The target was a glyoxalase from Verrucomicrobiota, and the binder was a 114-residue nanobody (VHH). The site was mostly a stretch of the target's β-strands, together with neighboring loops, carrying a mix of aromatic and acidic side chains. None of these binders was ever made or assayed, so every structure and outcome here is computed.

Target sequence: MSTTTETPQPSVTPSFRAIEYAFTVNPITDVARARKFYEEILGLKTGSIWEDAQFSWIEYDLGAHTLAITKSDPDWKPGSGPAIALEVEDYPAAIAHLRAHNVKFIIEPTESPVCRMAVVADPDGNGIIIHKRNAHTH

Starting nanobody: QVQLVESGGGLVQAGGSLRLSCAASGSVSSDSPVGWYRQAPGKQRELVAAIPREYFIYYADSVKGRFTLSRDNAKNTVYLQMNSLKPEDTAVYYCNVYGDARYWGQGTQVTVSS

Folding the sequences together gives this model.
Amino acid sequence: MSTTTETPQPSVTPSFRAIEYAFTVNPITDVARARKFYEEILGLKTGSIWEDAQFSWIEYDLGAHTLAITKSDPDWKPGSGPAIALEVEDYPAAIAHLRAHNVKFIIEPTESPVCRMAVVADPDGNGIIIHKRNAHTH
Amino acid sequence: QVQLVESGGGLVQAGGSLRLSCAASGSVSSDSPVGWYRQAPGKQRELVAAIPREYFIYYADSVKGRFTLSRDNAKNTVYLQMNSLKPEDTAVYYCNVYGDARYWGQGTQVTVSS
């Protein structure tokens, strides 16, 4: 008579309207290795933290934006998603710092009329753009 | 200070449902990470479900599709809806904030008979 397969989702009227860019998540496979990269090499400050052997979630406070890293679901593969861009205070010094720590460069430093940038990888292959806007002219 | 009180446990037949409550007081806010652990006799305490951020919920593989974690900010309460219960779900269930071992309460017993 009744089915016993999967639990149904609550009944709702379908609707979709994005209202903000809330936060970004990078999946990771090794919490200690990832935290060393984001906290010691990139110097990001932690916000909320949940640490457990089965599941970890660490947030980094970037002012109006939150970047999170998570070890949660093996089907969520690192390295194939969008790259997060970080505006740095001193671009030549940031590049030198990253090279001194043997950080992998996906795209070597390059320049355009509006910015300088490079793309590096975190330990799991997630792309991170190192960015410096040229001095504004407005 | 932070106090977390679990309730809603009980004895239920396999296939049944229970809804656990975790009431928070003190400085626990609506955006605090909260989760549920369980500990069966002779086993290590294990994480069952967690909500580290308002829009992201973790479930252990053993409970995916059967358990649902939710939060009622007006009541400062987190719920664990447990459906299709199995004898293997028998345990003391504890809620926790931040995954921090300092915040264990007395827990609530769930017993699932076959």

Numbering runs sequentially along each chain and follows no antibody scheme. In the starting model, the binder's Pro33 (CDR1) lay against target Trp50, while its CDR2 covered target Phe23, Trp50, Phe55 and Trp57. The binder's framework joined in, with Tyr37 hydrogen-bonding to target Asp52 and Leu47 making a backbone hydrogen bond to target Gln54. Each mutant was built on and compared with the best design up to that point, which I'll call the template.

The V34T+R53S+Y98F mutant seemed, in the prediction, to bind more strongly than the starting design. In CDR2, Arg53 had lain against target Phe23 and Trp57 and formed a salt bridge with target Glu59. Ser53 kept just a hydrogen bond to Glu59, and the binder's Tyr55 settled against target Glu59 and Thr66, perhaps using the vacated room. Phe98 in CDR3 gained a backbone-to-backbone hydrogen bond with target Glu51, while position 34 still only grazed target Trp50. Binder Lys64 lost its salt bridge to target Asp73, and binder Phe56 its contact with target Trp76. No single swap could be credited, and all three entered the template.

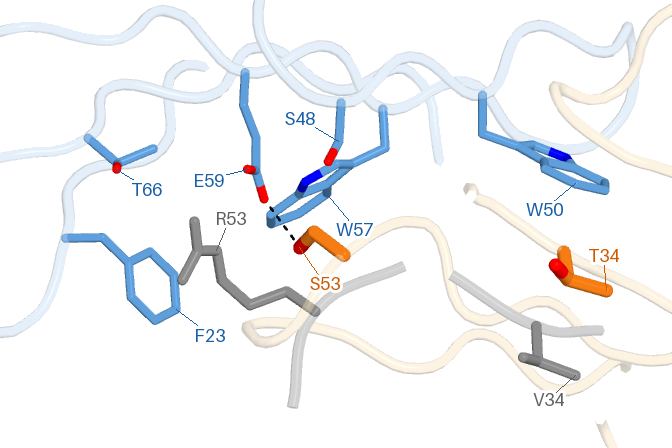
R53S and V34T near target Trp50, Trp57 and Glu59, with old side chains in gray, new ones in orange and target residues in blue. Throughout, dashed lines are the polar contacts of just the one model drawn; the text counts only contacts that most of the models share.

G35K left the nanobody a much weaker binder by prediction. Gly35 in CDR1 had just brushed target Trp50, and with lysine there the complex could not be modelled reliably. A long, charged side chain probably had no room so close to the indole ring.

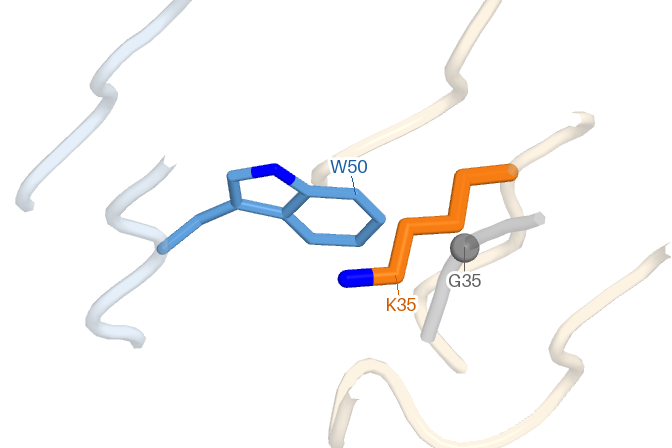
G35K beside target Trp50.

T34D+G35L+F98L appeared to compromise computed binding severely. Thr34 and Gly35 had sat at the edge of target Trp50, and Phe98 had bonded to the backbone of target Glu51. The mutant had no dependable pose, but filling position 35 was again a plausible culprit.

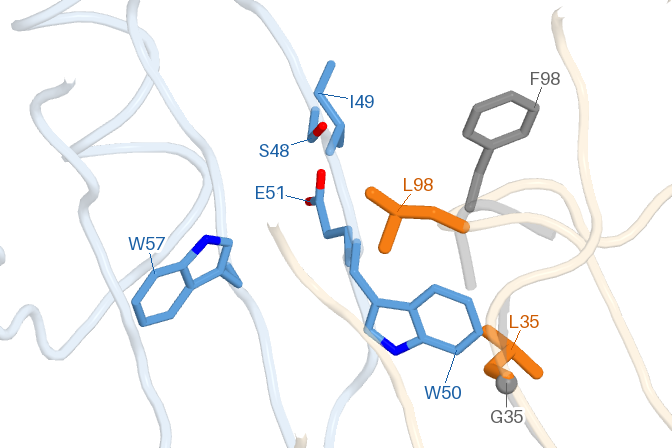
F98L and G35L, overlaid on the earlier pose, near target Ile49, Trp50 and Glu51.

P33T was predicted to be strongly unfavorable for binding. In this template, Pro33 rested on target Ser48 and Ile49. Thr33 touched Ser48 and Trp50 and even hydrogen-bonded to the latter, so the contacts did not explain the drop. Proline's rigid ring may have been holding CDR1 in shape.

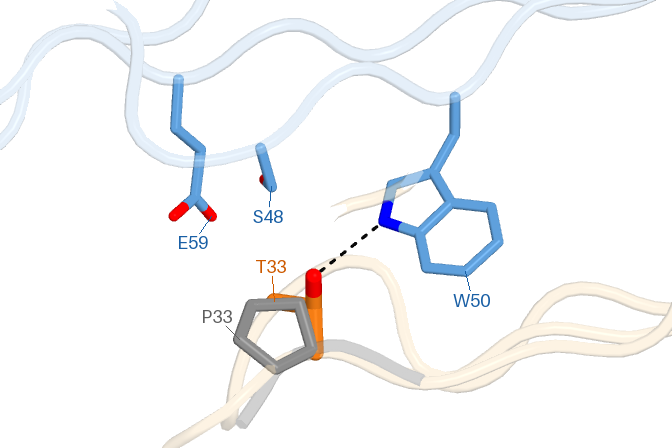
P33T near target Ser48 and Trp50, with the old binder overlaid on the new pose.

The computed binding call for Y58V+F98W+G99Y was a large loss. Tyr58 in CDR2 had leaned on target Phe55, Phe98 had bonded to the backbone of target Glu51, and Gly99 had skimmed target Trp50 and Glu51. No convincing complex emerged. Either losing an aromatic partner for Phe55 or crowding CDR3 with large rings could have been responsible.

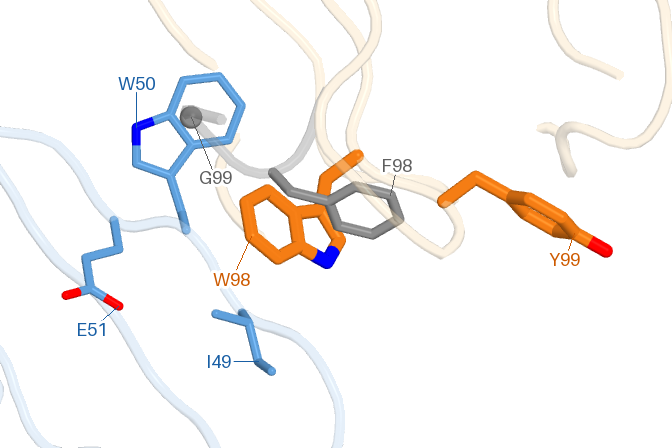
F98W and G99Y near target Ile49, Trp50 and Glu51.

According to the prediction, P52M made the binder far worse at holding the target. Pro52 in CDR2 had nestled among target Trp50, Phe55 and Trp57, and the methionine mutant found no trustworthy placement. Proline sits well against aromatic faces and restrains its loop, and hydrophobicity alone was apparently no substitute.

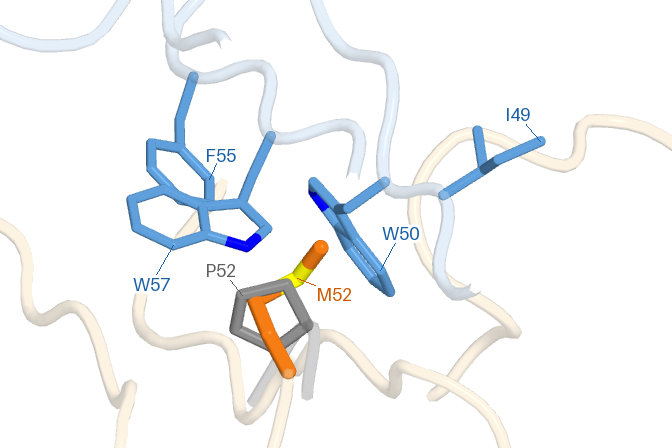
P52M, overlaid on the earlier pose, among target Trp50, Phe55 and Trp57.

It seemed from the model that P33V+Y55E+Y58W bound far less strongly than the template. Pro33 had contacted target Ser48 and Ile49, Tyr55 target Phe23, Glu59 and Thr66, and Tyr58 target Phe55. The new pose was too uncertain to read. Putting a carboxylate next to Glu59 likely caused repulsion, though removing Pro33 had already been costly by itself.

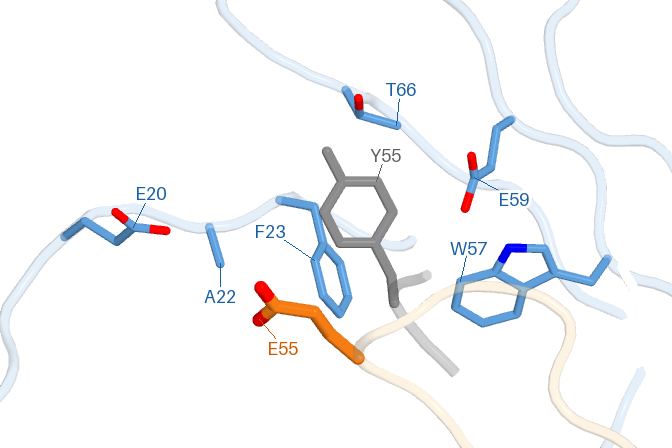
Y55E near target Phe23, Glu59 and Thr66.

Y55F+Y58R+G99N left the binder with much weaker predicted binding. Phe55 on the binder kept the tyrosine's neighbors, and Arg58 still met the target's Phe55 while adding a hydrogen bond to the backbone of target Ser72. Asn99 lost glycine's light touch on the target, and framework Leu47 lost both its contact with target Trp50 and its backbone bond to target Gln54. The binder may have shifted on the site, but the cause was not isolated.

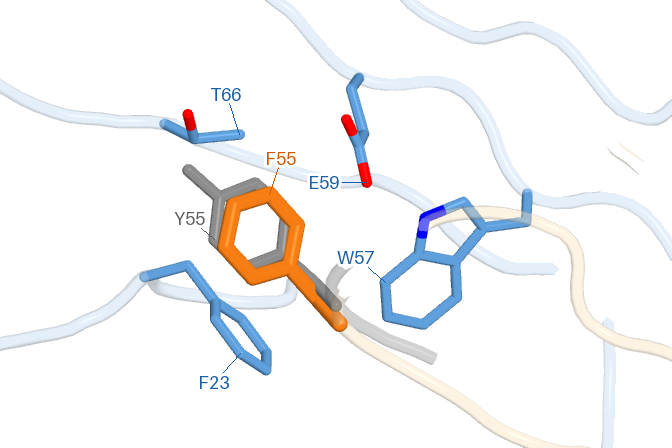
Y55F near target Phe23, Trp57, Glu59 and Thr66.

Y55R appeared to boost binding in the calculation. Arginine preserved the tyrosine's contacts with target Phe23, Glu59 and Thr66, and added a salt bridge to Glu59 and a hydrogen bond to Thr66. Its long aliphatic stem and positive tip presumably suited a spot that was part hydrophobic, part acidic. This single swap was carried into the template.

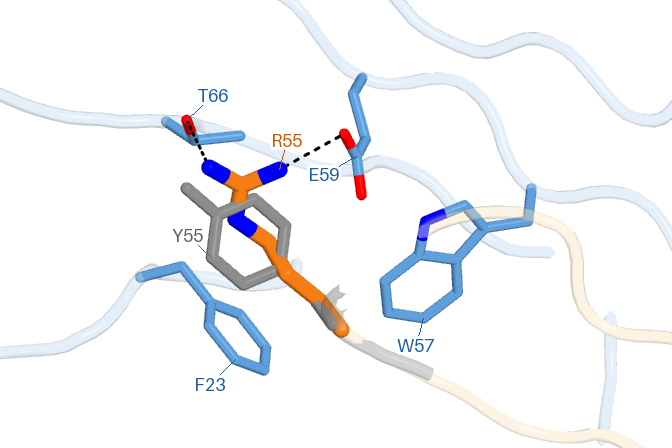
Y55R near target Phe23, Trp57, Glu59 and Thr66.

T34V+F98R+A101D was roughly neutral for predicted binding. Arg98 gave up phenylalanine's backbone bond to target Glu51 and only skimmed target Ile49, Trp50 and Glu51. Position 34 stayed marginal, position 101 stayed off the target, and binder Leu47 lost its packing against target Gln54. The template was unchanged.

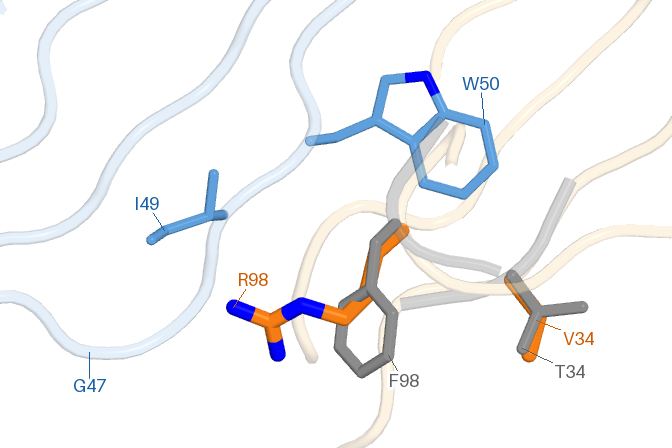
F98R and T34V near target Ile49 and Trp50.

For T34D+G35L+S53T, the modelled binding call was a heavy loss. Ser53 had hydrogen-bonded to target Glu59, and the two CDR1 residues had bordered target Trp50. As in the earlier mutant containing T34D+G35L, no reliable pose was found, so this said little about threonine at 53.

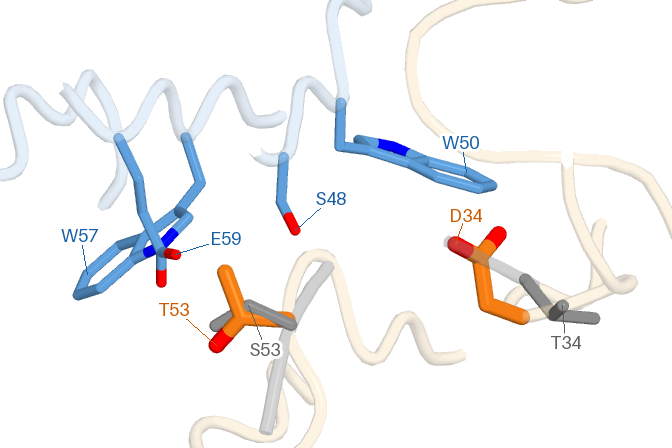
S53T and T34D, overlaid on the earlier pose, near target Trp50, Trp57 and Glu59.

T34V+F98R+R102N made the binder better at holding the target, according to the prediction. This time Arg98 lay against target Trp50, the kind of arrangement that allows a cation–π interaction, and hydrogen-bonded to the backbone of target Glu51, which Phe98 had also engaged. Val34 remained peripheral, and Leu47 again lost its packing against target Gln54. Position 102 had no lasting target contact before or after. Since T34V+F98R had been neutral alongside A101D, the CDR3 context seemed to matter, perhaps because removing Arg102 helped Arg98 settle. All three swaps joined the template.

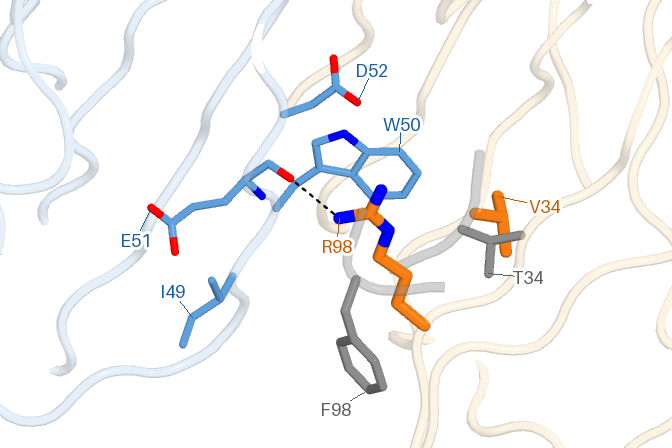
F98R and T34V near target Trp50, Glu51 and Asp52.

S53V+R55H+R98I seemed to bind far less strongly than the template when modelled, and gave no credible pose. It replaced the serine and arginine that bonded to target Glu59, along with the arginine at target Trp50 and Glu51. Valine and isoleucine side chains cannot hydrogen-bond, and histidine is short and mostly uncharged, so the losses probably compounded.

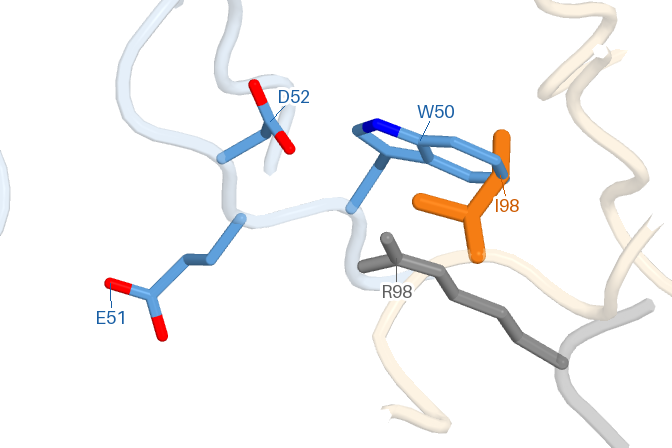
R98I, overlaid on the earlier pose, near target Trp50, Glu51 and Asp52.

E54R+R55H+N102R left the nanobody a weaker binder in the model. His55 retained only target Phe23, forfeiting the salt bridge to Glu59 and the hydrogen bond to Thr66. Positions 54 and 102 stayed clear of the target, yet Arg98 lost its hold on target Trp50 and Glu51. That fitted an indirect role for position 102 without proving it.

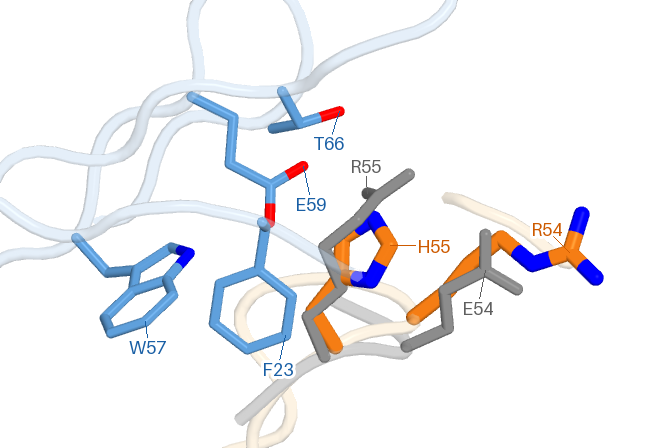
R55H and E54R near target Phe23, Glu59 and Thr66.

P33Y appeared to compromise predicted binding. Pro33 now rested on target Trp50, and tyrosine reached both Trp50 and Ser48, while binder Ser53 gained a hydrogen bond to target Trp57. However, framework Tyr37 and Leu47 both came away from Trp50. As with threonine, extra contact at 33 apparently failed to make up for the proline's shape.

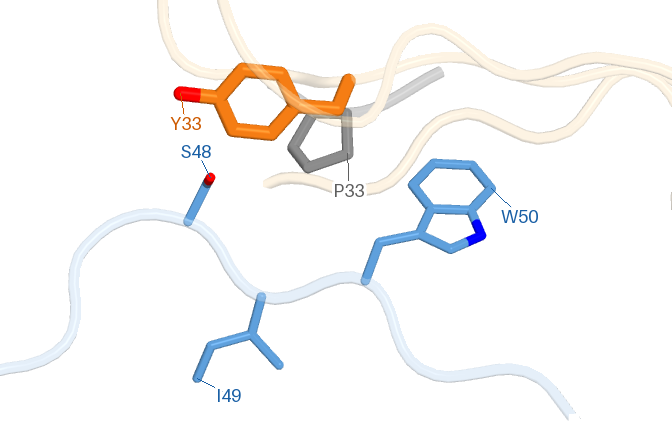
P33Y near target Ser48, Ile49 and Trp50.

P52F was computed to be highly unfavorable for binding. Phenylalanine kept proline's neighbors, target Trp50, Phe55 and Trp57, and added a backbone hydrogen bond to target Ser48, while binder Leu47 lost target Phe55. Those small changes hardly explained so large a drop. Together with P52M, the result suggested that this position needed proline's compactness or rigidity.

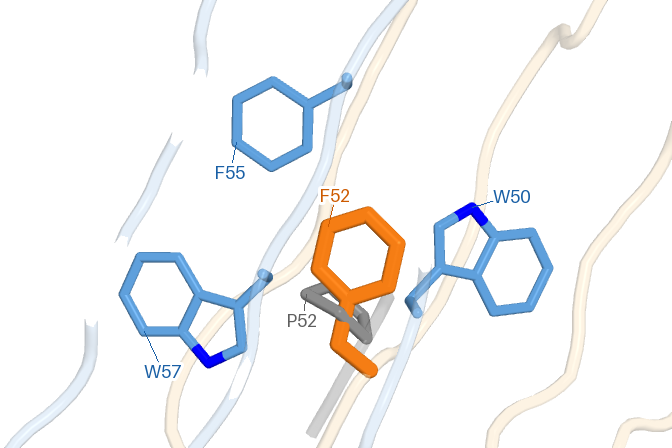
P52F among target Trp50, Phe55 and Trp57.

The predicted binding call for V34F+S53N+F56N was a large loss. Phe34 still only grazed target Trp50, and Asn53 kept the hydrogen bond to target Glu59. Binder Phe56 had spanned target Phe55 and Trp57, whereas Asn56 reached only Trp57, and binder Leu47 lost target Trp50. Thinner cover over the aromatic patch was a likely cause, though no swap was isolated.

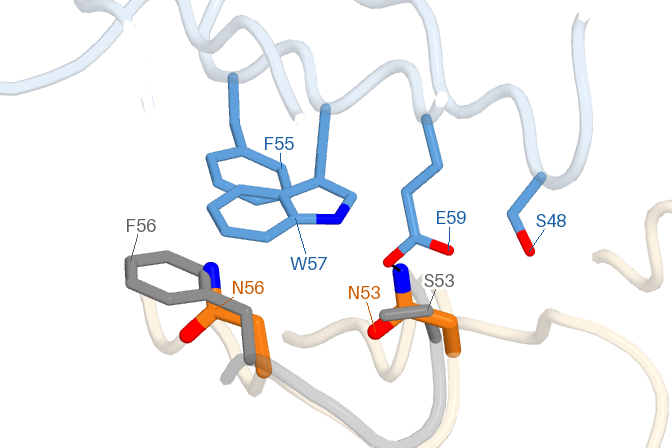
S53N and F56N near target Phe55, Trp57 and Glu59.

According to the prediction, D100R made the binder no better or worse at holding the target. Neither side chain at this CDR3 position made steady contact, which probably explained why reversing the charge mattered so little. The template stayed as it was.

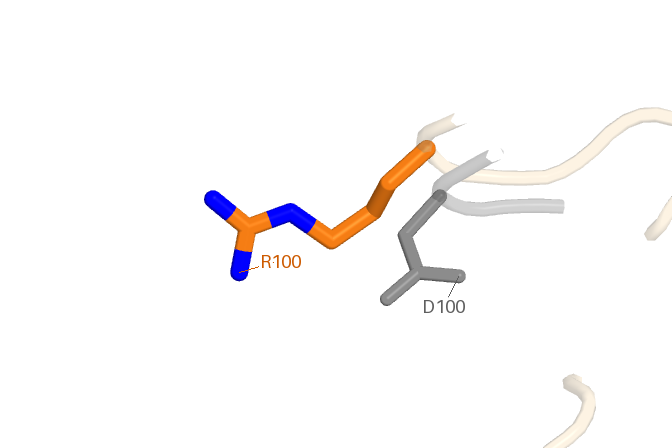
D100R, with no target residue close enough to be drawn.

The best design overall was therefore the template produced by T34V+F98R+R102N. It differed from the start by R53S+Y55R+Y98R+R102N, position 34 having returned to valine. Its predicted binding was far better than the starting design's, although the modelled interface was only moderately confident.

Final nanobody: QVQLVESGGGLVQAGGSLRLSCAASGSVSSDSPVGWYRQAPGKQRELVAAIPSERFIYYADSVKGRFTLSRDNAKNTVYLQMNSLKPEDTAVYYCNVRGDANYWGQGTQVTVSS

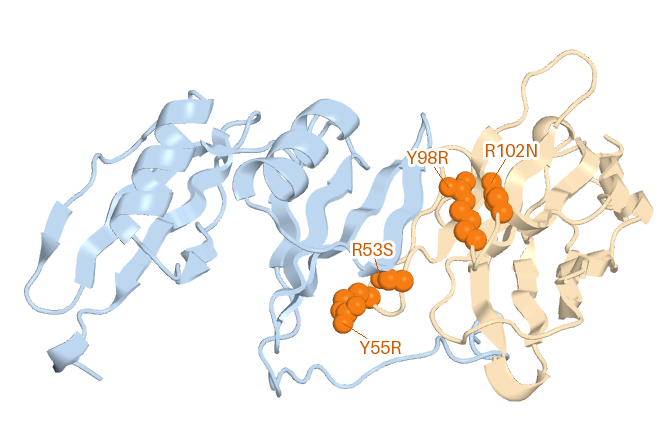
The final complex, with the target in pale blue, the binder in pale orange and side chains that differ from the start as orange spheres.

For this target, the predictions favored close, nonpolar cover of its Trp50, Phe55 and Trp57. On the binder, that meant prolines at 33 and 52 and glycine at 35, where every single swap hurt. It also meant keeping the aromatics at 56 and 58, though these were only changed in combination. Tyr37, Leu47 and Ala50 completed the surface but were never varied.

Around that patch, the predictions favored hydrogen-bond donors and well-placed positive charge. The clearest case was arginine at 55, reaching target Glu59 and Thr66. Serine at 53 beside Glu59, and arginine at 98 against target Trp50 and Glu51 with asparagine at 102, had support only as parts of combinations. Positive charge away from the interface, at 100, brought nothing. The things to avoid were bulk at 35, replacing either proline, an acidic or short side chain at 55, and swaps that add a local contact while pulling the framework off the aromatic patch.